# Minibinder variants against an Erysipelotrichales Cu-Zn superoxide dismutase

The target is a Cu-Zn family superoxide dismutase from Erysipelotrichales.

Target sequence: MEIKPTSMTTNILMTVINEKPEAFAYVQGNKISGTVCFYPYLSGMVMIYEIKDLPKNDSGFYGFHIHEGNTCINDTKIPFEKTKDHYNPTNKKHPAHLGDLPALFASKGRAWGMIYLDKVKPKDIINRTIVVHQNADDFHTQPSGNSGEKIACGEIQSFQ

Starting minibinder: MREILDEFSDVPSDGPFMVVGPSPDGESYEPFLSRKTFKLFKKDPELARKFLKFILKTPPKNRELFEELKELFKDDPELKELAEKVLKKI

A model of the two together, with the target as the first chain:
């Protein structure tokens, strides 16, 4: 199948432009802030995100995952420990967890983009968390692609 | 009505808007780069280099993307070579 970048982007944007998201998250970390909105689309969903003030790292990529836990409360020595493991209802290994997302790519601390996921719907992940990691996901190391410490988190809420 | 889309219209010219979707075989994800993103990569070759180096580790099967990147950087031997390395792996 041949997909041209401009036409795919246009089709998705035109489809969601007049819709409310079904779910959303405010992403927060040390100086880090952002939003993720989740729109039902085809058999799954489109995520539209903007995350700002990401700290510099070597690659410009940051691990980005939906986690099983329902809270970003950060009250232990391990950052965002209560987000638990990657969202994995199909009991697969990284990078095949349903919560395993393409890594964020930042320029001047800003990661901004759109992800289409064909196997996850917004209602499936309400009350889960979305987590940004310090380093790039290598997409082969268990359990998190060697992406390092959790640096930002958002609780996924129903929009309404 | 859609405030997120309004913010897209006010995107700074210094950063790409990334579009990613499932690969044709459903086993992974592939980037789909807009023409605006290609133009930003031309204006910021270090950003393009970071992108290509990362993609080289787990290259998507989208040959057309990397043929376009190779042509875009035809006058930059280092970036052209990186794009060619990705093409050899797919």
């Amino acid at each position: 199948m041949e997909i041209k970048p401009t036409s795919m982007t246009t089709n998705i944007l035109m489809t969601v432009i007049n819709e409310k998201p079904e779910a959303f998250a405010y992403v927060q970390g040390n100086k880090i802030s952002g939003t993720v909105c989740f729109y039902p689309y085809l058999s799954g969903m489109v995520m539209i995100y903007e995350i700002k003030d990401l700290p510099k790292n070597d690659s410009g990529f940051y691990g980005f995952h939906i986690h099983e836990g329902n809270t970003c409360i950060n009250d232990t020595k391990i950052p965002f420990e209560k987000t638990k493991d990657h969202y994995n209802p199909t009991n697969k290994k990284h990078p095949a967890h349903l919560g395993d997302l393409p890594a964020l790519f930042a320029s001047k601390g800003r990661a901004w983009g759109m992800i289409y996921l064909d196997k996850v719907k917004p209602k499936d992940i309400i009350n889960r968390t979305i987590v940004v990691h310090q380093n790039a996901d290598d997409f082969h190391t268990q359990p998190s692609g060697n992406s390092g410490e959790k640096i930002a988190c958002g609780e996924i809420q129903s929009f309404q | 009505m859609r405030e997120i889309l309004d913010e897209f219209s006010d995107v700074p010219s210094d950063g790409p808007f990334m579009v990613v979707g499932p690969s044709p075989d459903g086993e992974s994800y592939e980037p789909f780069l807009s023409r605006k993103t290609f133009k930003l990569f031309k204006k910021d070759p270090e950003l393009a280099r970071k992108f290509l180096k990362f993609i080289l580790k787990t290259p998507p099967k989208n040959r057309e993307l990397f043929e376009e990147l190779k042509e875009l950087f035809k006058d930059d031997p280092e970036l052209k070579e990186l794009a060619e390395k990705v093409l050899k792996k797919i």

All structures and binding outcomes here are computer predictions, not measurements.

## Round 1: G15V

In simulations of the complex, the G15V variant binds more favorably than its parent, the starting design. The binder's loop glycine only grazes target S107, whereas valine packs against target R110. A small branched side chain probably helps by meeting the nonpolar stretch of that arginine, and it may also steady the loop. This variant becomes the parent.

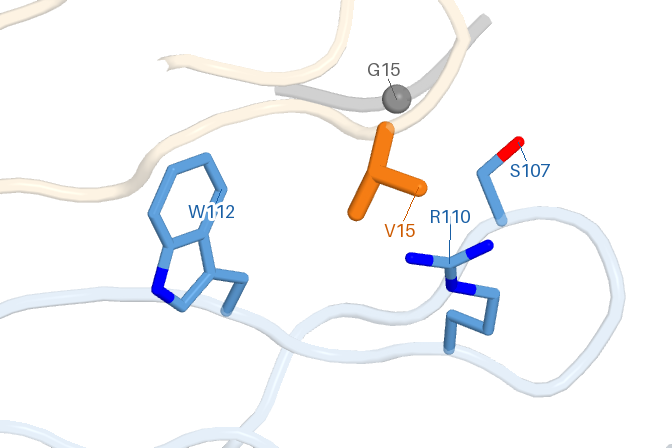
G15V beside target S107, R110 and W112, with the old residue in gray, the new side chain in orange and target residues in blue. Each close-up shows one of several predicted models, with close polar atoms joined by dashes; the text counts only contacts that most of the models share.

## Round 2: V11I

When V11I is applied, predicted binding stays about the same. Binder V11, in a loop, rests on target W112, while isoleucine makes no lasting target contact. That contact appears dispensable, and the parent keeps V11.

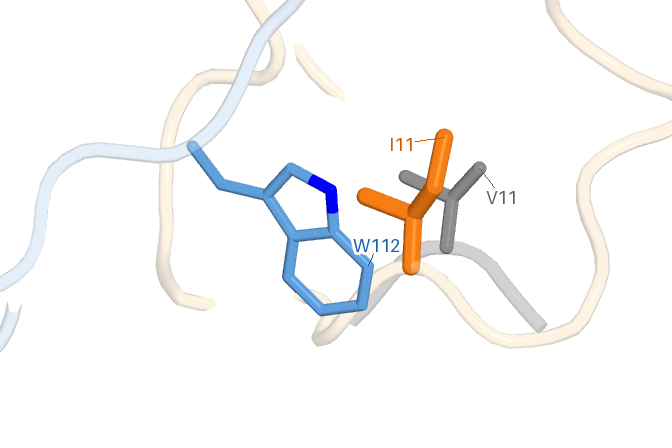
V11I with target W112.

## Round 3: P22E

The predicted interface for P22E is worse than the parent's. In the binder's first strand, proline sits against target Y116 and D118. Glutamate only brushes Y116, and a new contact between binder M1 and target T9 does not compensate. Lost ring packing and a negative charge near D118 are both plausible causes. P22 stays.

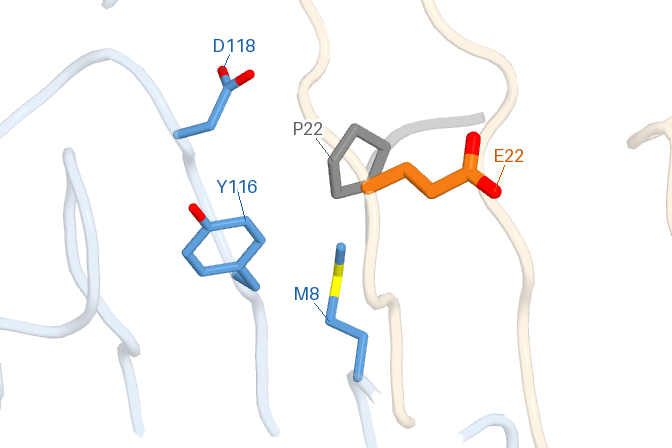
P22E with target M8, Y116 and D118.

## Round 4: V15Y

In the modelled complex, V15Y binds much less favorably than the parent. Tyrosine lies against target R110 just as valine does, but binder L5 loses its contact with target L13. The local contacts do not explain so large a drop; perhaps the bulky ring shifts how the binder sits. V15 is retained.

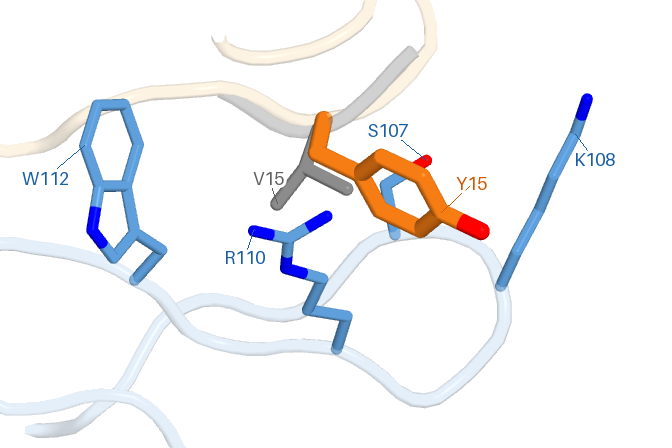
V15Y with target S107, K108, R110 and W112.

## Round 5: M18F

With M18F, binding is expected to weaken. Both residues, in the binder's first strand, pack against target F105 and form backbone hydrogen bonds with target W112 and M114. These unchanged contacts leave the result unexplained, though flexible methionine may fit the space more easily than a rigid ring. The mutation is dropped.

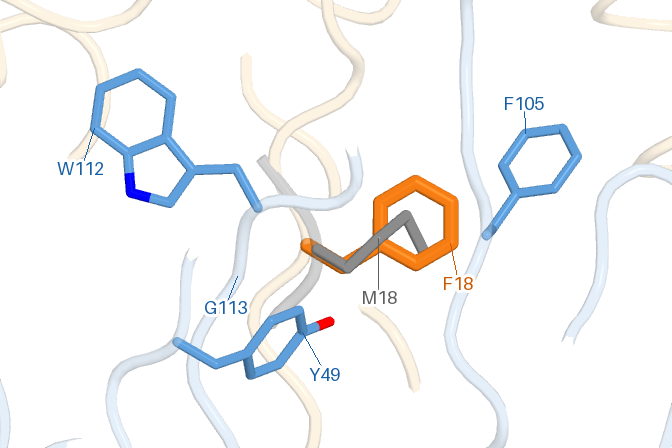
M18F with target Y49, F105, W112 and G113.

## Round 6: F32D

The computed interface for F32D is far worse than the parent's. Phenylalanine in the binder's second strand packs against target P5, while aspartate only skims target P5, T6 and T9. A short, charged side chain probably cannot replace the nonpolar contact between the two rings. F32 stays.

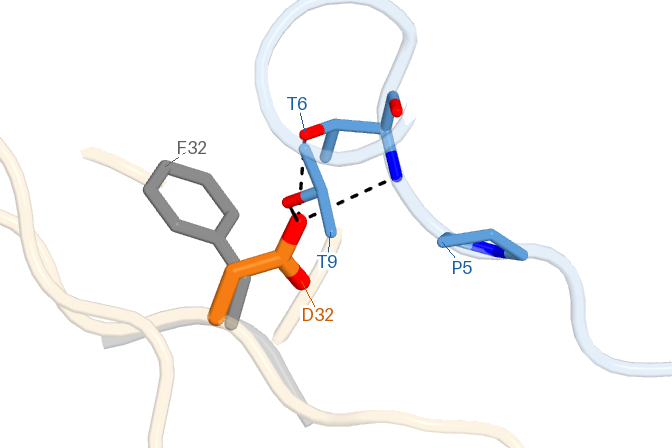
F32D with target P5, T6 and T9.

## Round 7: L47Y

In simulations, the L47Y variant binds far less favorably than the parent. Leucine in the binder's third helix contacts target F105 and S107. Tyrosine keeps both contacts and adds a hydrogen bond to S107, so the contacts alone do not account for the loss. The larger, more polar side chain may fit poorly here. The parent is unchanged.

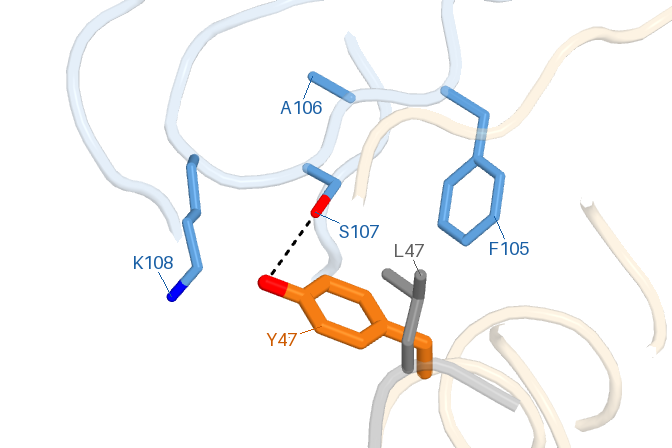
L47Y with target F105, A106, S107 and K108.

## Round 8: F8L

When F8L is applied, binding is predicted to hold about level. Phenylalanine in the binder's first helix reaches target L13 and I17, whereas leucine has no consistent partner. Meanwhile, binder V15 and P16 gain backbone hydrogen bonds to target W112, and V15 also packs against it, which may offset the loss. The parent keeps F8.

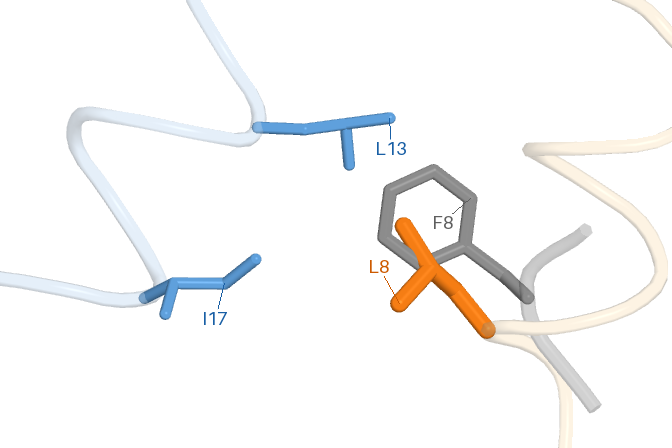
F8L with target L13 and I17.

## Round 9: I55M

The predicted interface for I55M is better than the parent's. Isoleucine in the binder's third helix has no stable target contact, but methionine reaches target F61. Binder T58 also gains contact with target F139, while binder M18 loses its packing against target F105. The longer, unbranched side chain probably helps by bridging the gap to an aromatic surface. I55M joins G15V in the parent.

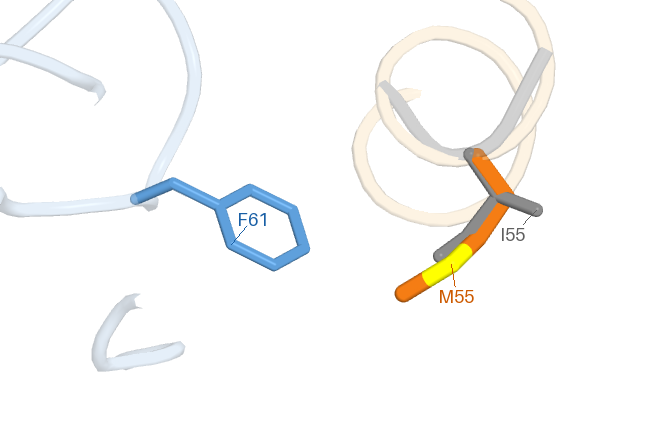
I55M with target F61.

## Round 10: F17Y

In the modelled complex, F17Y binds about as favorably as the parent. Either ring at this binder loop position lies on target W112 and G113, and binder M18 regains contact with target F105 in the variant. The added hydroxyl seems to be tolerated without contributing. F17 stays.

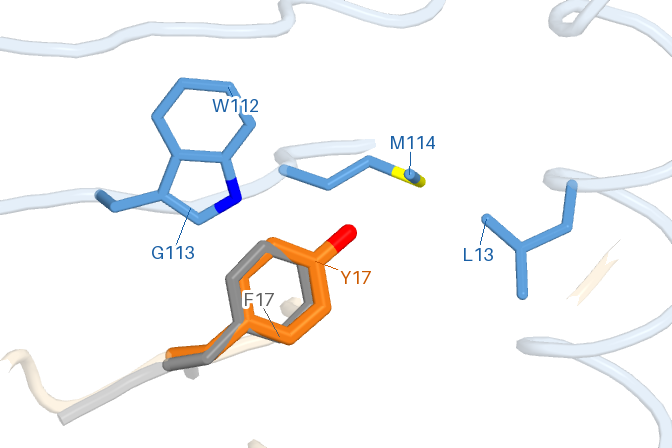
F17Y with target L13, W112, G113 and M114.

## Round 11: M1L

With M1L, binding is expected to remain much the same. The binder's N-terminal methionine touches target T6, and leucine makes no persistent contact. Binder F17 and M18 gain packing against target M114 and F105, respectively. Either the terminal contact matters little or these gains balance it. The mutation is not carried forward.

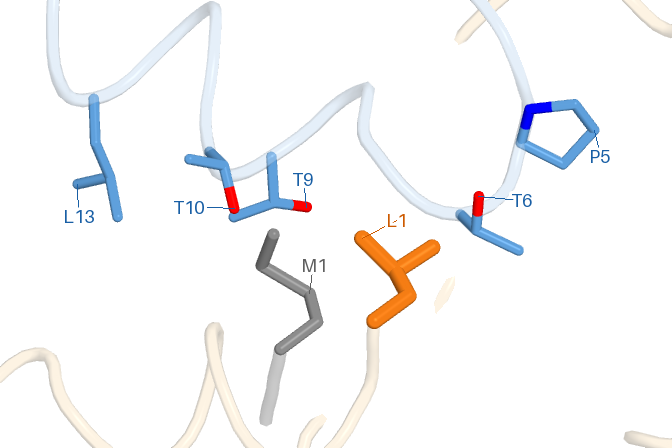
M1L with target P5, T6, T9, T10 and L13.

## Round 12: D10L

The computed interface for D10L is roughly equal to the parent's. The binder's loop aspartate has no regular target partner, while leucine settles against target W112. Extra nonpolar contact with this tryptophan apparently adds little, and the parent keeps D10.

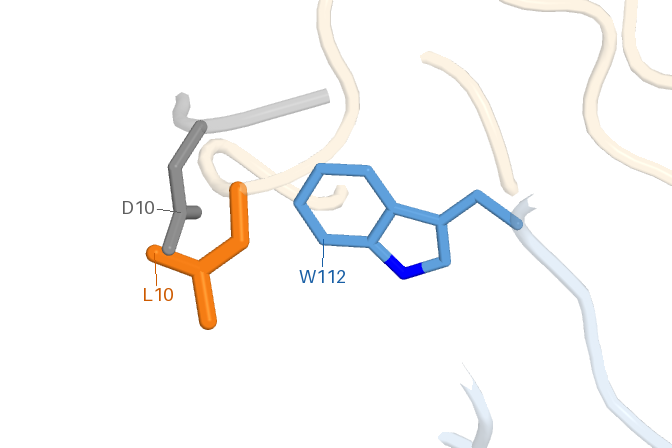
D10L with target W112.

## Round 13: F51M

In simulations, the F51M variant binds much less favorably than the parent. Methionine in the binder's third helix still touches target F61 and F105, as phenylalanine does, but binder M55 loses F61. New contacts from binder F17 to target M114 and from binder K50 to target F105 do not make up for it. The ring probably fills the space between the two target phenylalanines better and may help position M55. F51 stays.

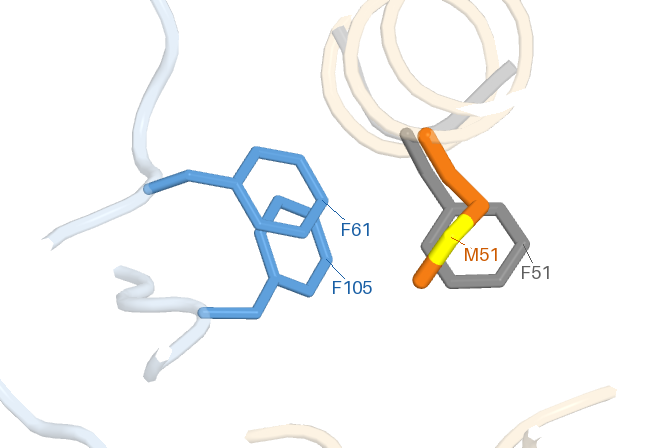
F51M with target F61 and F105.

## Round 14: L47Y with M55 present

When L47Y is applied to the parent that now carries M55, binding is predicted to weaken sharply. This time tyrosine keeps only target S107 of leucine's two partners, giving up F105. Binder K50 also loses target S59, although binder M18 regains F105. Two large losses with different contacts suggest that tyrosine itself fits this site poorly. L47 is retained.

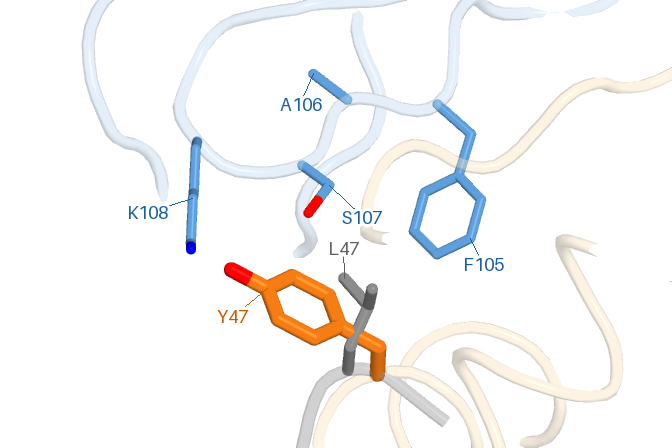
L47Y in the M55 background, with target F105, A106, S107 and K108.

## Round 15: V11Y

The predicted interface for V11Y is about level with the parent's. Tyrosine rests on target W112 as valine does, and binder R35 picks up a contact with target M1. With valine, isoleucine and tyrosine faring alike, this loop position seems permissive. The parent keeps V11.

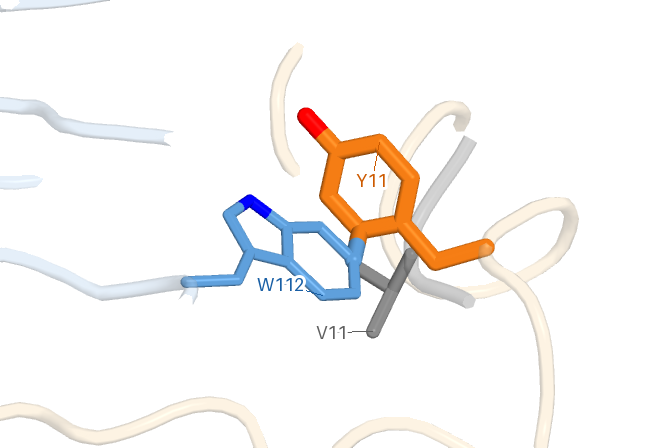
V11Y with target W112.

## Round 16: P60Y

In the modelled complex, P60Y binds far more favorably than the parent. Proline in this binder loop has no sustained target contact. Tyrosine packs against target P102 and F139 and forms a hydrogen bond to the backbone of target A103. Binder Y29 also trades target L117 for L101 and F139. The gain plausibly comes from a ring that covers nonpolar surface while its hydroxyl meets a backbone partner, though removing proline may also free the loop. P60Y is carried forward.

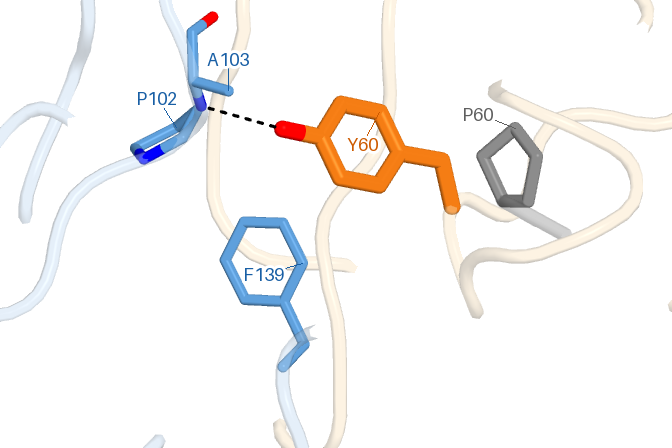
P60Y with target P102, A103 and F139.

## G15V, I55M and P60Y together

The best design of the series carries G15V, I55M and P60Y. It is predicted to bind far better than the starting design, and its interface is modelled with confidence.

Final sequence: MREILDEFSDVPSDVPFMVVGPSPDGESYEPFLSRKTFKLFKKDPELARKFLKFMLKTPYKNRELFEELKELFKDDPELKELAEKVLKKI

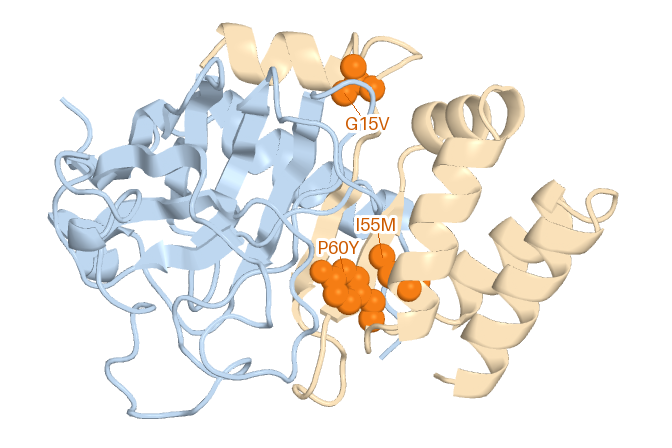
The whole final complex, with the target in pale blue, the binder in pale orange and the side chains from G15V, I55M and P60Y as orange spheres.

## What the predictions favor

The predictions favor a binder that pairs a strand with the target and surrounds it with well-fitted nonpolar side chains. In the final design, binder M18 and V20 make backbone hydrogen bonds to target M114, and V20 also to target Y116. Along that binder strand, methionine is preferred to phenylalanine at 18, and proline to glutamate at 22.

Target F61, F105 and F139 offer an aromatic surface to the binder's third helix and the loop after it. The favored binder residues are leucine at 47, phenylalanine at 51, methionine at 55 and tyrosine at 60, where both ring and hydroxyl find partners. Binder Y29, F41 and F54 also touch this surface but are untested. Elsewhere, the models favor a compact valine at binder position 15 against target R110, and phenylalanine at 32 against target P5.

The predictions argue against acidic residues at binder positions 22 and 32, tyrosine at 15 or 47, and methionine in place of the ring at 51. The mutations tried at 1, 8, 10, 11 and 17 make little difference. An added contact is not enough by itself: neither more packing against target W112 nor a hydrogen bond from position 47 to target S107 comes with better predicted binding.